The target was the DUF1905 domain-containing protein from Agreia bicolorata.

Target sequence: MKPVIFDAQLYSLPSTNAWVFVSLPLDASDEIRERTSVPRPGFGSVYVTATIGSTTWTTSIFPESGGGPYVLPVKKTVRSAEGIAVGDTATVTVEIDLSRY

Starting nanobody (VHH) binder, numbered sequentially along the chain: QVQLQESGGGLVQAGGSLRLSCAASGSDILIINAGWYRQAPGKEREFVAAIDIYGSTNYADSVKGRFTISRDNAKNTVYLQMNSLKPEDTAVYYCAVQVYENPTKTYWGQGTQVTVSS

The predicted pose of the binder on its target:
Amino acid sequence: MKPVIFDAQLYSLPSTNAWVFVSLPLDASDEIRERTSVPRPGFGSVYVTATIGSTTWTTSIFPESGGGPYVLPVKKTVRSAEGIAVGDTATVTVEIDLSRY
Amino acid sequence: QVQLQESGGGLVQAGGSLRLSCAASGSDILIINAGWYRQAPGKEREFVAAIDIYGSTNYADSVKGRFTISRDNAKNTVYLQMNSLKPEDTAVYYCAVQVYENPTKTYWGQGTQVTVSS
């Protein structure tokens, strides 16, 4: 699958600023959901390699209920390295190794 | 590091109910996904139920309508309410979670025995 490159605003859950995410585009989320739809137990998360600026890390993206966008956690170490915070827009690259699915 | 402790298992007659709990301990935990799996002797571990960060739930067909997964984020605890229990529900039940700080890792509990007698 080709890398997904998109701009997204960092947001937090209502209870705390410690848990920061970006949402993937809906079109990309639909393709990812289709390409990883092999029946499997558990949570429906997808392993990804994510890049923001000069920082690349491995993580998982998580499906939103009702067929919405996947969400990507943007952990504190990445935010600190790139100098970004809740409310900022970042250019995000997501790569998926489909051989896992 | 996350540690999980399951509780609430035991022996119950068919038609009865049990409530399993899975408490996560560690600093600054946000459970993204949580679920319950079970394994009967001589069988593979099988999916039972899952709940995501938004509270959306998913169940194995064999337990739909009888089991309810829920979560209490303030307590970092996940529950499985098991009603209308059948002998075929007899298994060791395992809690599994993924957390925000290390979302590629699944943390597993040690398991709790549920035995349903006819």

All structures and binding outcomes here came from prediction, and none was measured.

## Variant 1: D28→N/Y100→G

The predicted effect of D28→N/Y100→G on affinity was detrimental. The binder's Y100, in CDR3, had rested against target W19, V20, F21, P73 and K75 and hydrogen-bonded to the backbone of V20 and V74. Glycine kept only a faint contact with W19, and the binder's framework Y37 lost its hydrogen bond to target G42. CDR1 position 28 merely grazed W19 with either side chain, so the missing tyrosine was the likelier cause. The starting sequence remained the working design.

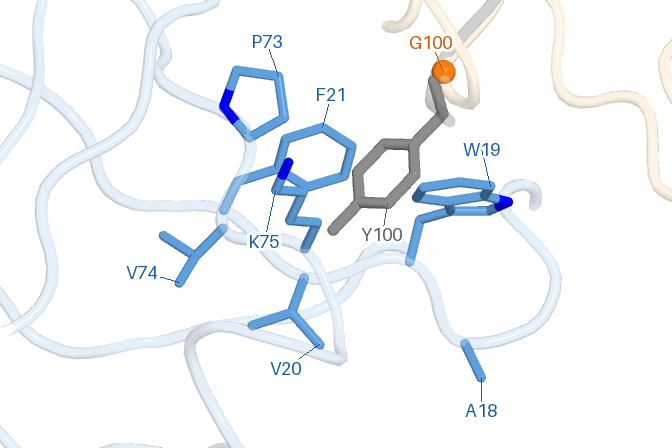
Y100→G beside target W19, V20, F21, P73, V74 and K75, with the old side chain gray, the new one orange and target residues blue. Only one of the repeated predictions is pictured each time, with dashes for its possible hydrogen bonds; only those that persist from model to model count as bonds in the text.

## Variant 2: L30→K/N33→R

In the L30→K/N33→R variant, the modelled interaction was greatly weakened, and the binder could not be placed reliably. These CDR1 positions had lain against target W19 and F43, respectively. Long, charged side chains may have fitted those aromatic surfaces poorly, though neither swap was tested alone.

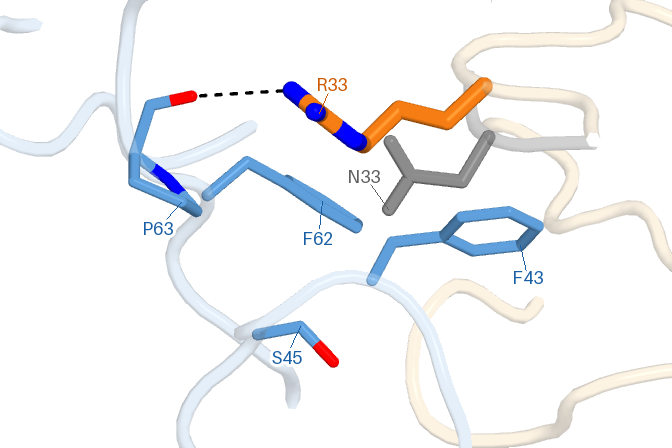
N33→R near target F43, S45, F62 and P63.

## Variant 3: D28→V/P103→A

The prediction for D28→V/P103→A was weaker binding than the working design. The binder's CDR3 proline had covered target T59, F62 and P73. Alanine kept F62 and made a backbone hydrogen bond to S60, while binder V28 had no consistent contact. Reduced nonpolar coverage at 103 plausibly contributed, and new contacts from binder Y54 to target Y11, L13 and E64 did not compensate.

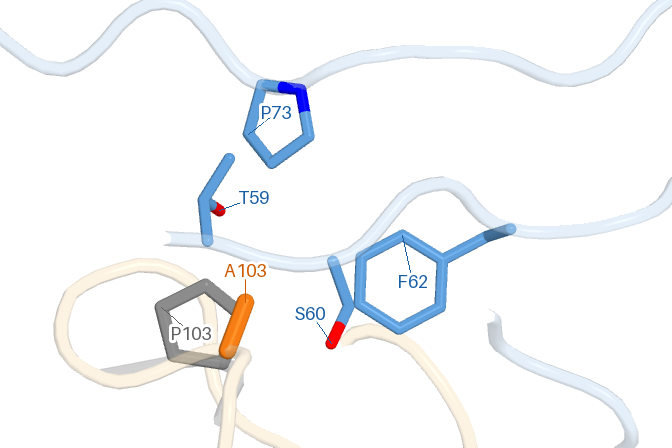
P103→A near target T59, S60, F62 and P73.

## Variant 4: Y54→F/Y100→L

Compared with the working design, Y54→F/Y100→L produced much looser predicted binding, with no dependable pose. Binder Y54, in CDR2, had leaned on target E64, and phenylalanine removed only its hydroxyl. Leucine at 100 removed both the ring and the hydroxyl from a far more extensive contact, making it the stronger suspect.

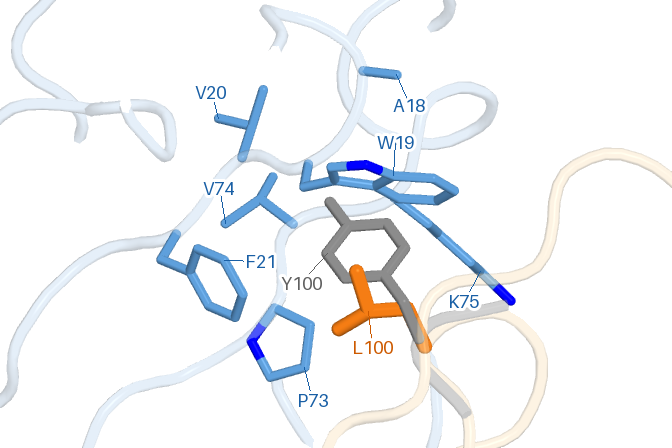
Y100→L, laid onto the earlier pose, near target W19, V20, F21, P73 and K75.

## Variant 5: L30→F/Y100→E

For L30→F/Y100→E, the computed verdict was strongly unfavorable, and the binder's placement was uncertain. Phenylalanine added bulk where the binder met target W19. Glutamate might have paired with target K75, but it probably could not replace a ring lying among W19, F21 and P73.

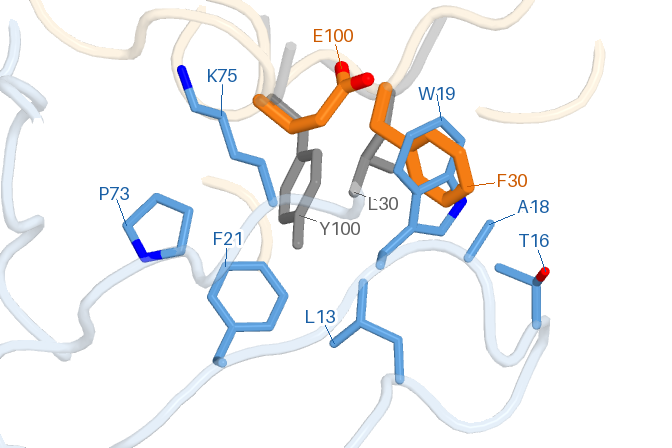
Y100→E and L30→F, laid onto the earlier pose, near target L13, W19, F21, P73 and K75.

## Variant 6: Y100→L

The expected effect of Y100→L alone on affinity was severely detrimental, leaving no trustworthy pose. This swap was therefore sufficient to account for variant 4. Hydrophobicity alone apparently did not satisfy the site: leucine lacked tyrosine's flat face and any side-chain group able to hydrogen-bond to the target backbone.

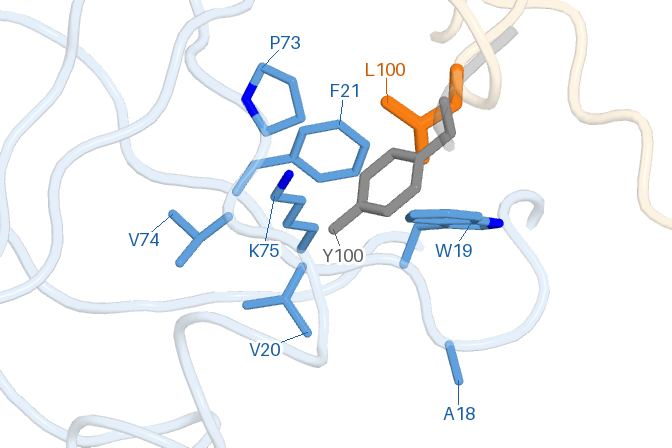
Y100→L near target W19, V20, F21, P73, V74 and K75.

## Variant 7: D52→E

With D52→E, the predicted interaction was essentially preserved. Both acids at this CDR2 position only skimmed target P63 and S65, so the extra methylene found nothing new. The working design kept D52.

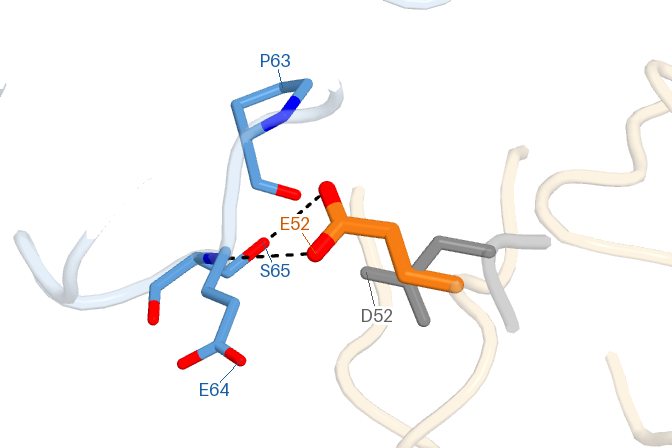
D52→E near target P63, E64 and S65.

## Variant 8: D28→A/P103→Y

D28→A/P103→Y was predicted to bind far more weakly than the working design, and no convincing complex emerged. Binder D28 had been peripheral, whereas P103 sat directly on target T59, F62 and P73. Tyrosine may have been too large there, although the pairing left that unproven.

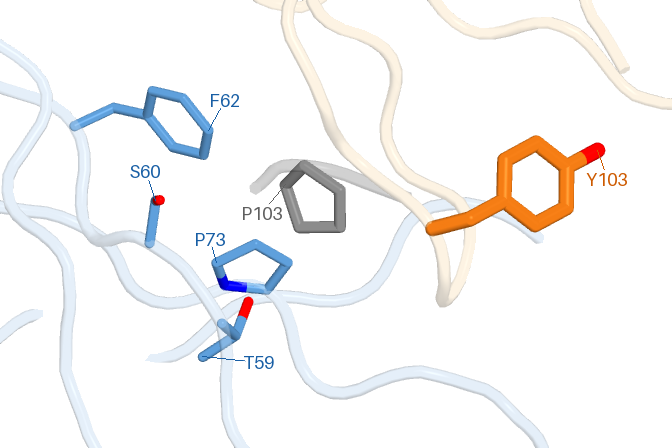
P103→Y, laid onto the earlier pose, near target T59, S60, F62 and P73.

## Variant 9: L30→S/T106→I

Set against the working design, L30→S/T106→I gave roughly equivalent modelled binding. Binder S30 stayed against target W19 and added a hydrogen bond to it, while isoleucine at CDR3 position 106 turned a marginal contact with target F43 into real packing. Binder I32 and I53 also reached W19, but Y37 lost its bond to target G42. Gains and losses may have cancelled, and neither swap was kept.

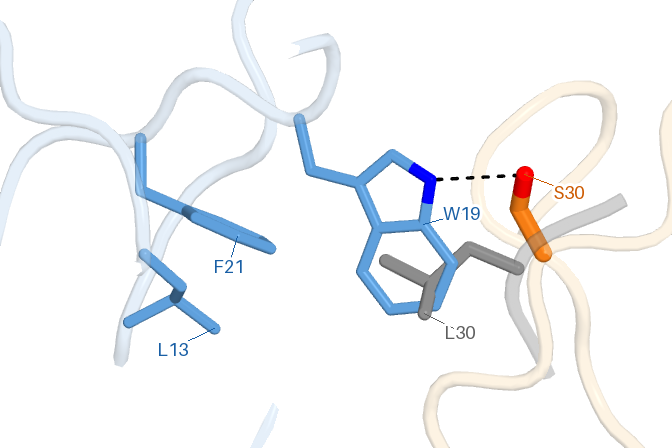
L30→S near target L13, W19 and F21.

## Variant 10: L30→T/S56→G

The predicted verdict on L30→T/S56→G was neutral. Like serine, binder T30 both touched and hydrogen-bonded to target W19, suggesting that this position accepted small polar residues. CDR2 position 56 brushed target S65 before and after. Elsewhere, binder Y37 settled against target G42 and F43 while Y100 slipped off K75. The working design stayed unchanged.

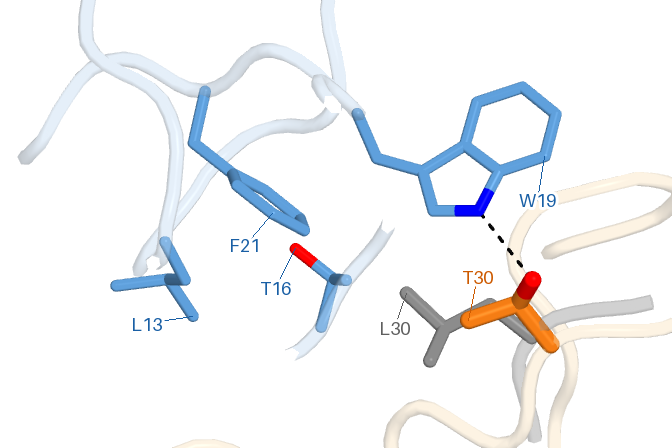
L30→T near target L13, T16, W19 and F21.

## Variant 11: E101→L/T104→I

The computed effect of E101→L/T104→I on affinity was detrimental, and the pose became unreliable. Within the binder's CDR3, E101 had made no lasting contact, while T104 lay against target Y47 and T59 and hydrogen-bonded to Y47 through its own backbone. Isoleucine could in principle keep that bond, so the old contacts did not clearly explain the loss.

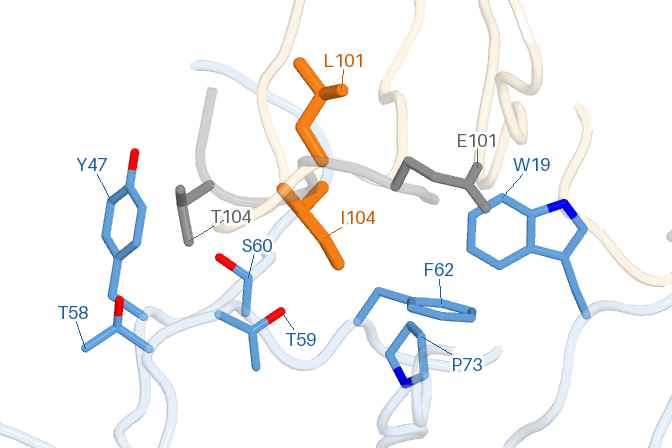
T104→I and E101→L near target W19, Y47, T58, T59 and S60.

## Variant 12: Y100→Q/T104→R

In the Y100→Q/T104→R variant, the predicted interaction was sharply weakened, with no well-defined placement. Glutamine offered hydrogen-bonding groups but no ring for target W19, F21 and P73, and arginine put a long cation where a compact threonine had met target Y47 and T59. Either could have been responsible.

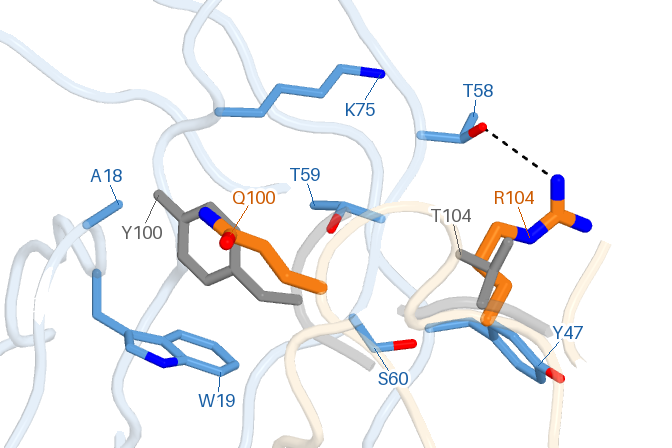
Y100→Q and T104→R near target W19, Y47, T59 and K75.

## Variant 13: L30→F/Y100→W

L30→F/Y100→W came out far weaker than the working design in prediction, and its pose was not credible. Tryptophan kept binder position 100 aromatic, but was wider and carried its hydrogen-bond donor elsewhere. Both swaps enlarged residues touching target W19, so crowding was a possible explanation.

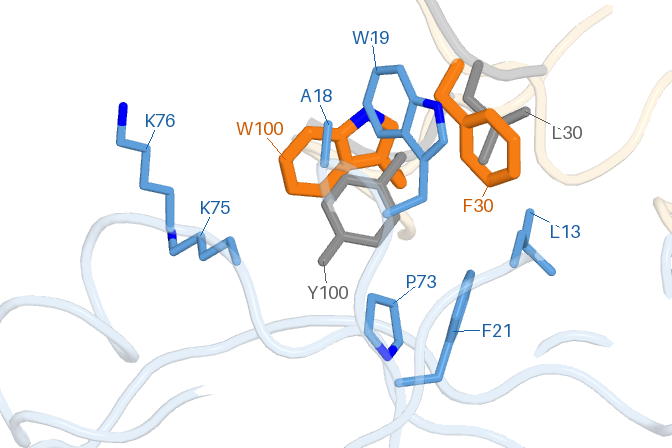
Y100→W and L30→F, laid onto the earlier pose, near target L13, W19, F21, P73 and K75.

## Variant 14: G35→A/Y100→H

Relative to the working design, G35→A/Y100→H produced much looser computed binding, without a reliable pose. Binder G35, in CDR1, had only just reached target F43, and an added methyl could have disturbed that region. Histidine at 100 was aromatic and polar, but perhaps too short to span tyrosine's packing and backbone contacts.

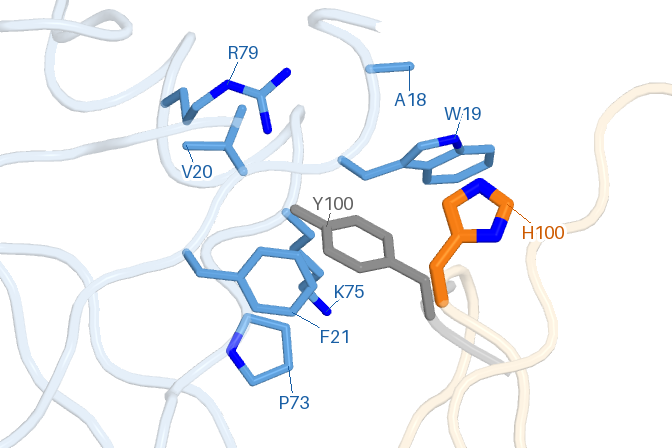
Y100→H, laid onto the earlier pose, near target W19, V20, F21, P73, K75 and R79.

## Variant 15: I53→L/Y54→R

For I53→L/Y54→R, the modelled verdict was favorable. In CDR2, leucine kept isoleucine's contact with target L13 and extended to F21, while arginine stayed against target E64 and added a salt bridge. Binder Y37 also gained target F43, and Q98 engaged G42. Broader nonpolar contact and charge pairing could each have helped. This became the working design.

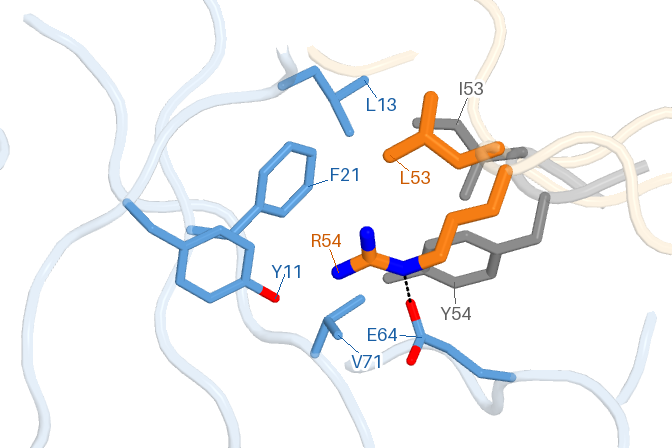
Y54→R and I53→L near target Y11, L13, F21, E64 and V71.

## Variant 16: S56→N/P103→L

The predicted effect of S56→N/P103→L on affinity was beneficial. Binder L103 kept the backbone hydrogen bond to target S60 that proline showed in the working design, and packed against S60 and P73 rather than T59, F62 and P73. Binder N56 lightly followed the target loop from P63 to G66, where serine had reached only S65.

The binder's framework F47 gained target P41 and G42, and L53 gained F62, while Y37 and A96 left F43 and Q98 lost its bond to G42. The benefit may have come from this wider resettling and could not be assigned to one swap. Both were carried forward.

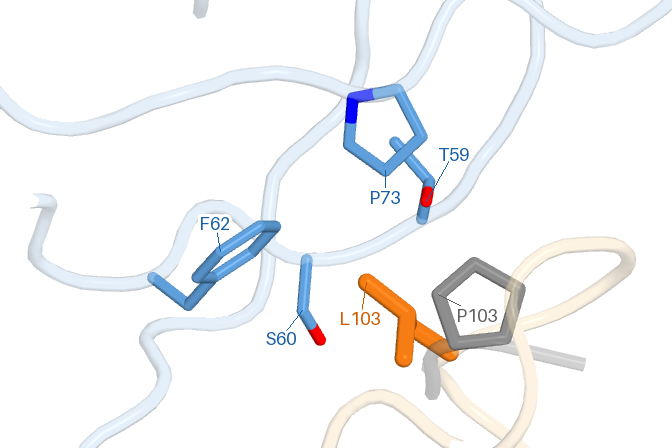
P103→L near target T59, S60, F62 and P73.

## Variant 17: A34→V/A96→R

In the A34→V/A96→R variant, the computed interaction was weakened. Both binder alanines had been at the fringe of target F43. Arginine at CDR3 position 96 now pressed against it, while V34 in CDR1 lost touch. The pose shifted: binder L30 and D52 found new partners, but F47 left target P41 and G42, and I32 left F21. The added bulk probably displaced the binder, and the swaps were dropped.

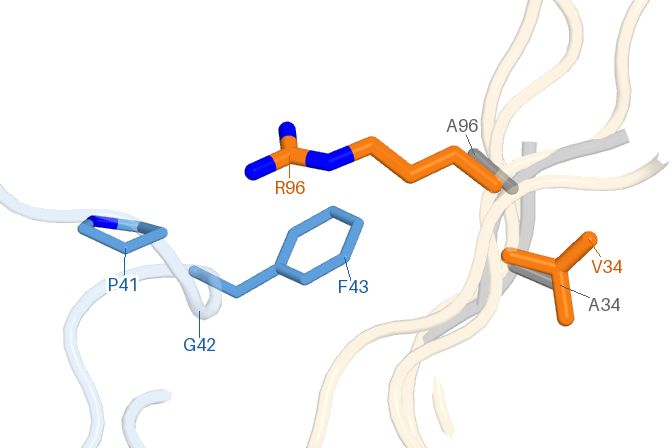
A96→R and A34→V near target P41, G42 and F43, with the old binder laid onto the new pose.

## Variant 18: R54→H

R54→H was predicted to bind far better than the working design. The salt bridge to target E64 disappeared, but histidine nestled against F62, E64, S65 and V71 and hydrogen-bonded to the P63 backbone. Binder N56 gained hydrogen bonds to the backbone of target P63 and E64, and binder N58 to that of R40. Since this swap stood alone, it suggested that a compact polar ring fitting the loop was worth more than the charge pair. It was kept.

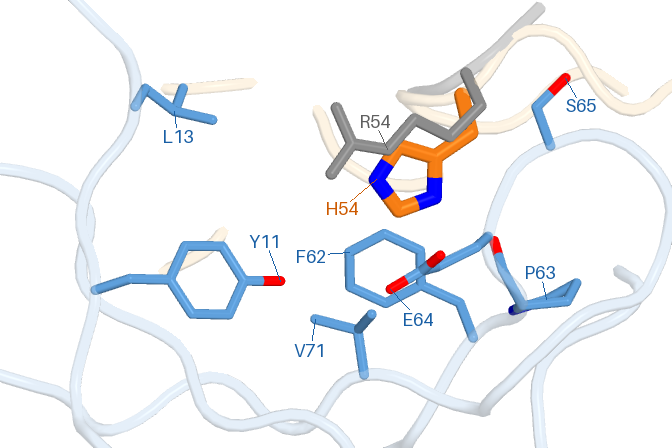
R54→H near target F62, P63, E64, S65 and V71.

## The resulting design

The best design carried I53→L/Y54→H/S56→N/P103→L. It had a confidently modelled interface and was predicted to bind far better than the start.

Final sequence: QVQLQESGGGLVQAGGSLRLSCAASGSDILIINAGWYRQAPGKEREFVAAIDLHGNTNYADSVKGRFTISRDNAKNTVYLQMNSLKPEDTAVYYCAVQVYENLTKTYWGQGTQVTVSS

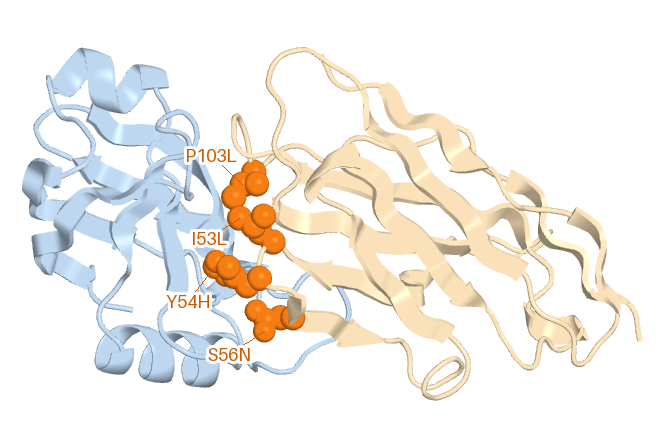
The whole final complex, with the target pale blue, the binder pale orange and side chains that differ from the start as orange spheres.

## What the target wanted

The predictions favored tyrosine at binder position 100, lying among target W19, F21, P73 and K75 and hydrogen-bonding to the V20 and V74 backbone and, in the final design, to R79. Every variant replacing it fared worse, although only leucine was tested alone. Nearby, they favored a medium-sized nonpolar residue at 103, against target S60, F62 and P73, with T104 retained beside Y47 and T59.

In CDR2, they favored leucine at 53 for target L13 and F62, histidine at 54, and asparagines at 56 and 58 to hydrogen-bond to target loop backbone. Histidine had the clearest support. Binder I32 covered target F21 and F62, while N33, F47, A50 and Q98 surrounded the target's P41–F43 loop. Position 30 tolerated leucine, serine or threonine against target W19, and lengthening D52 made no appreciable difference.

Besides replacing Y100, the changes to avoid were large or charged residues at binder 30 and 33, extra bulk at 34 and 96, alanine or tyrosine at 103, and larger residues at 104. These further cautions all came from paired swaps, so the predictions counted against the combinations more firmly than against any single residue.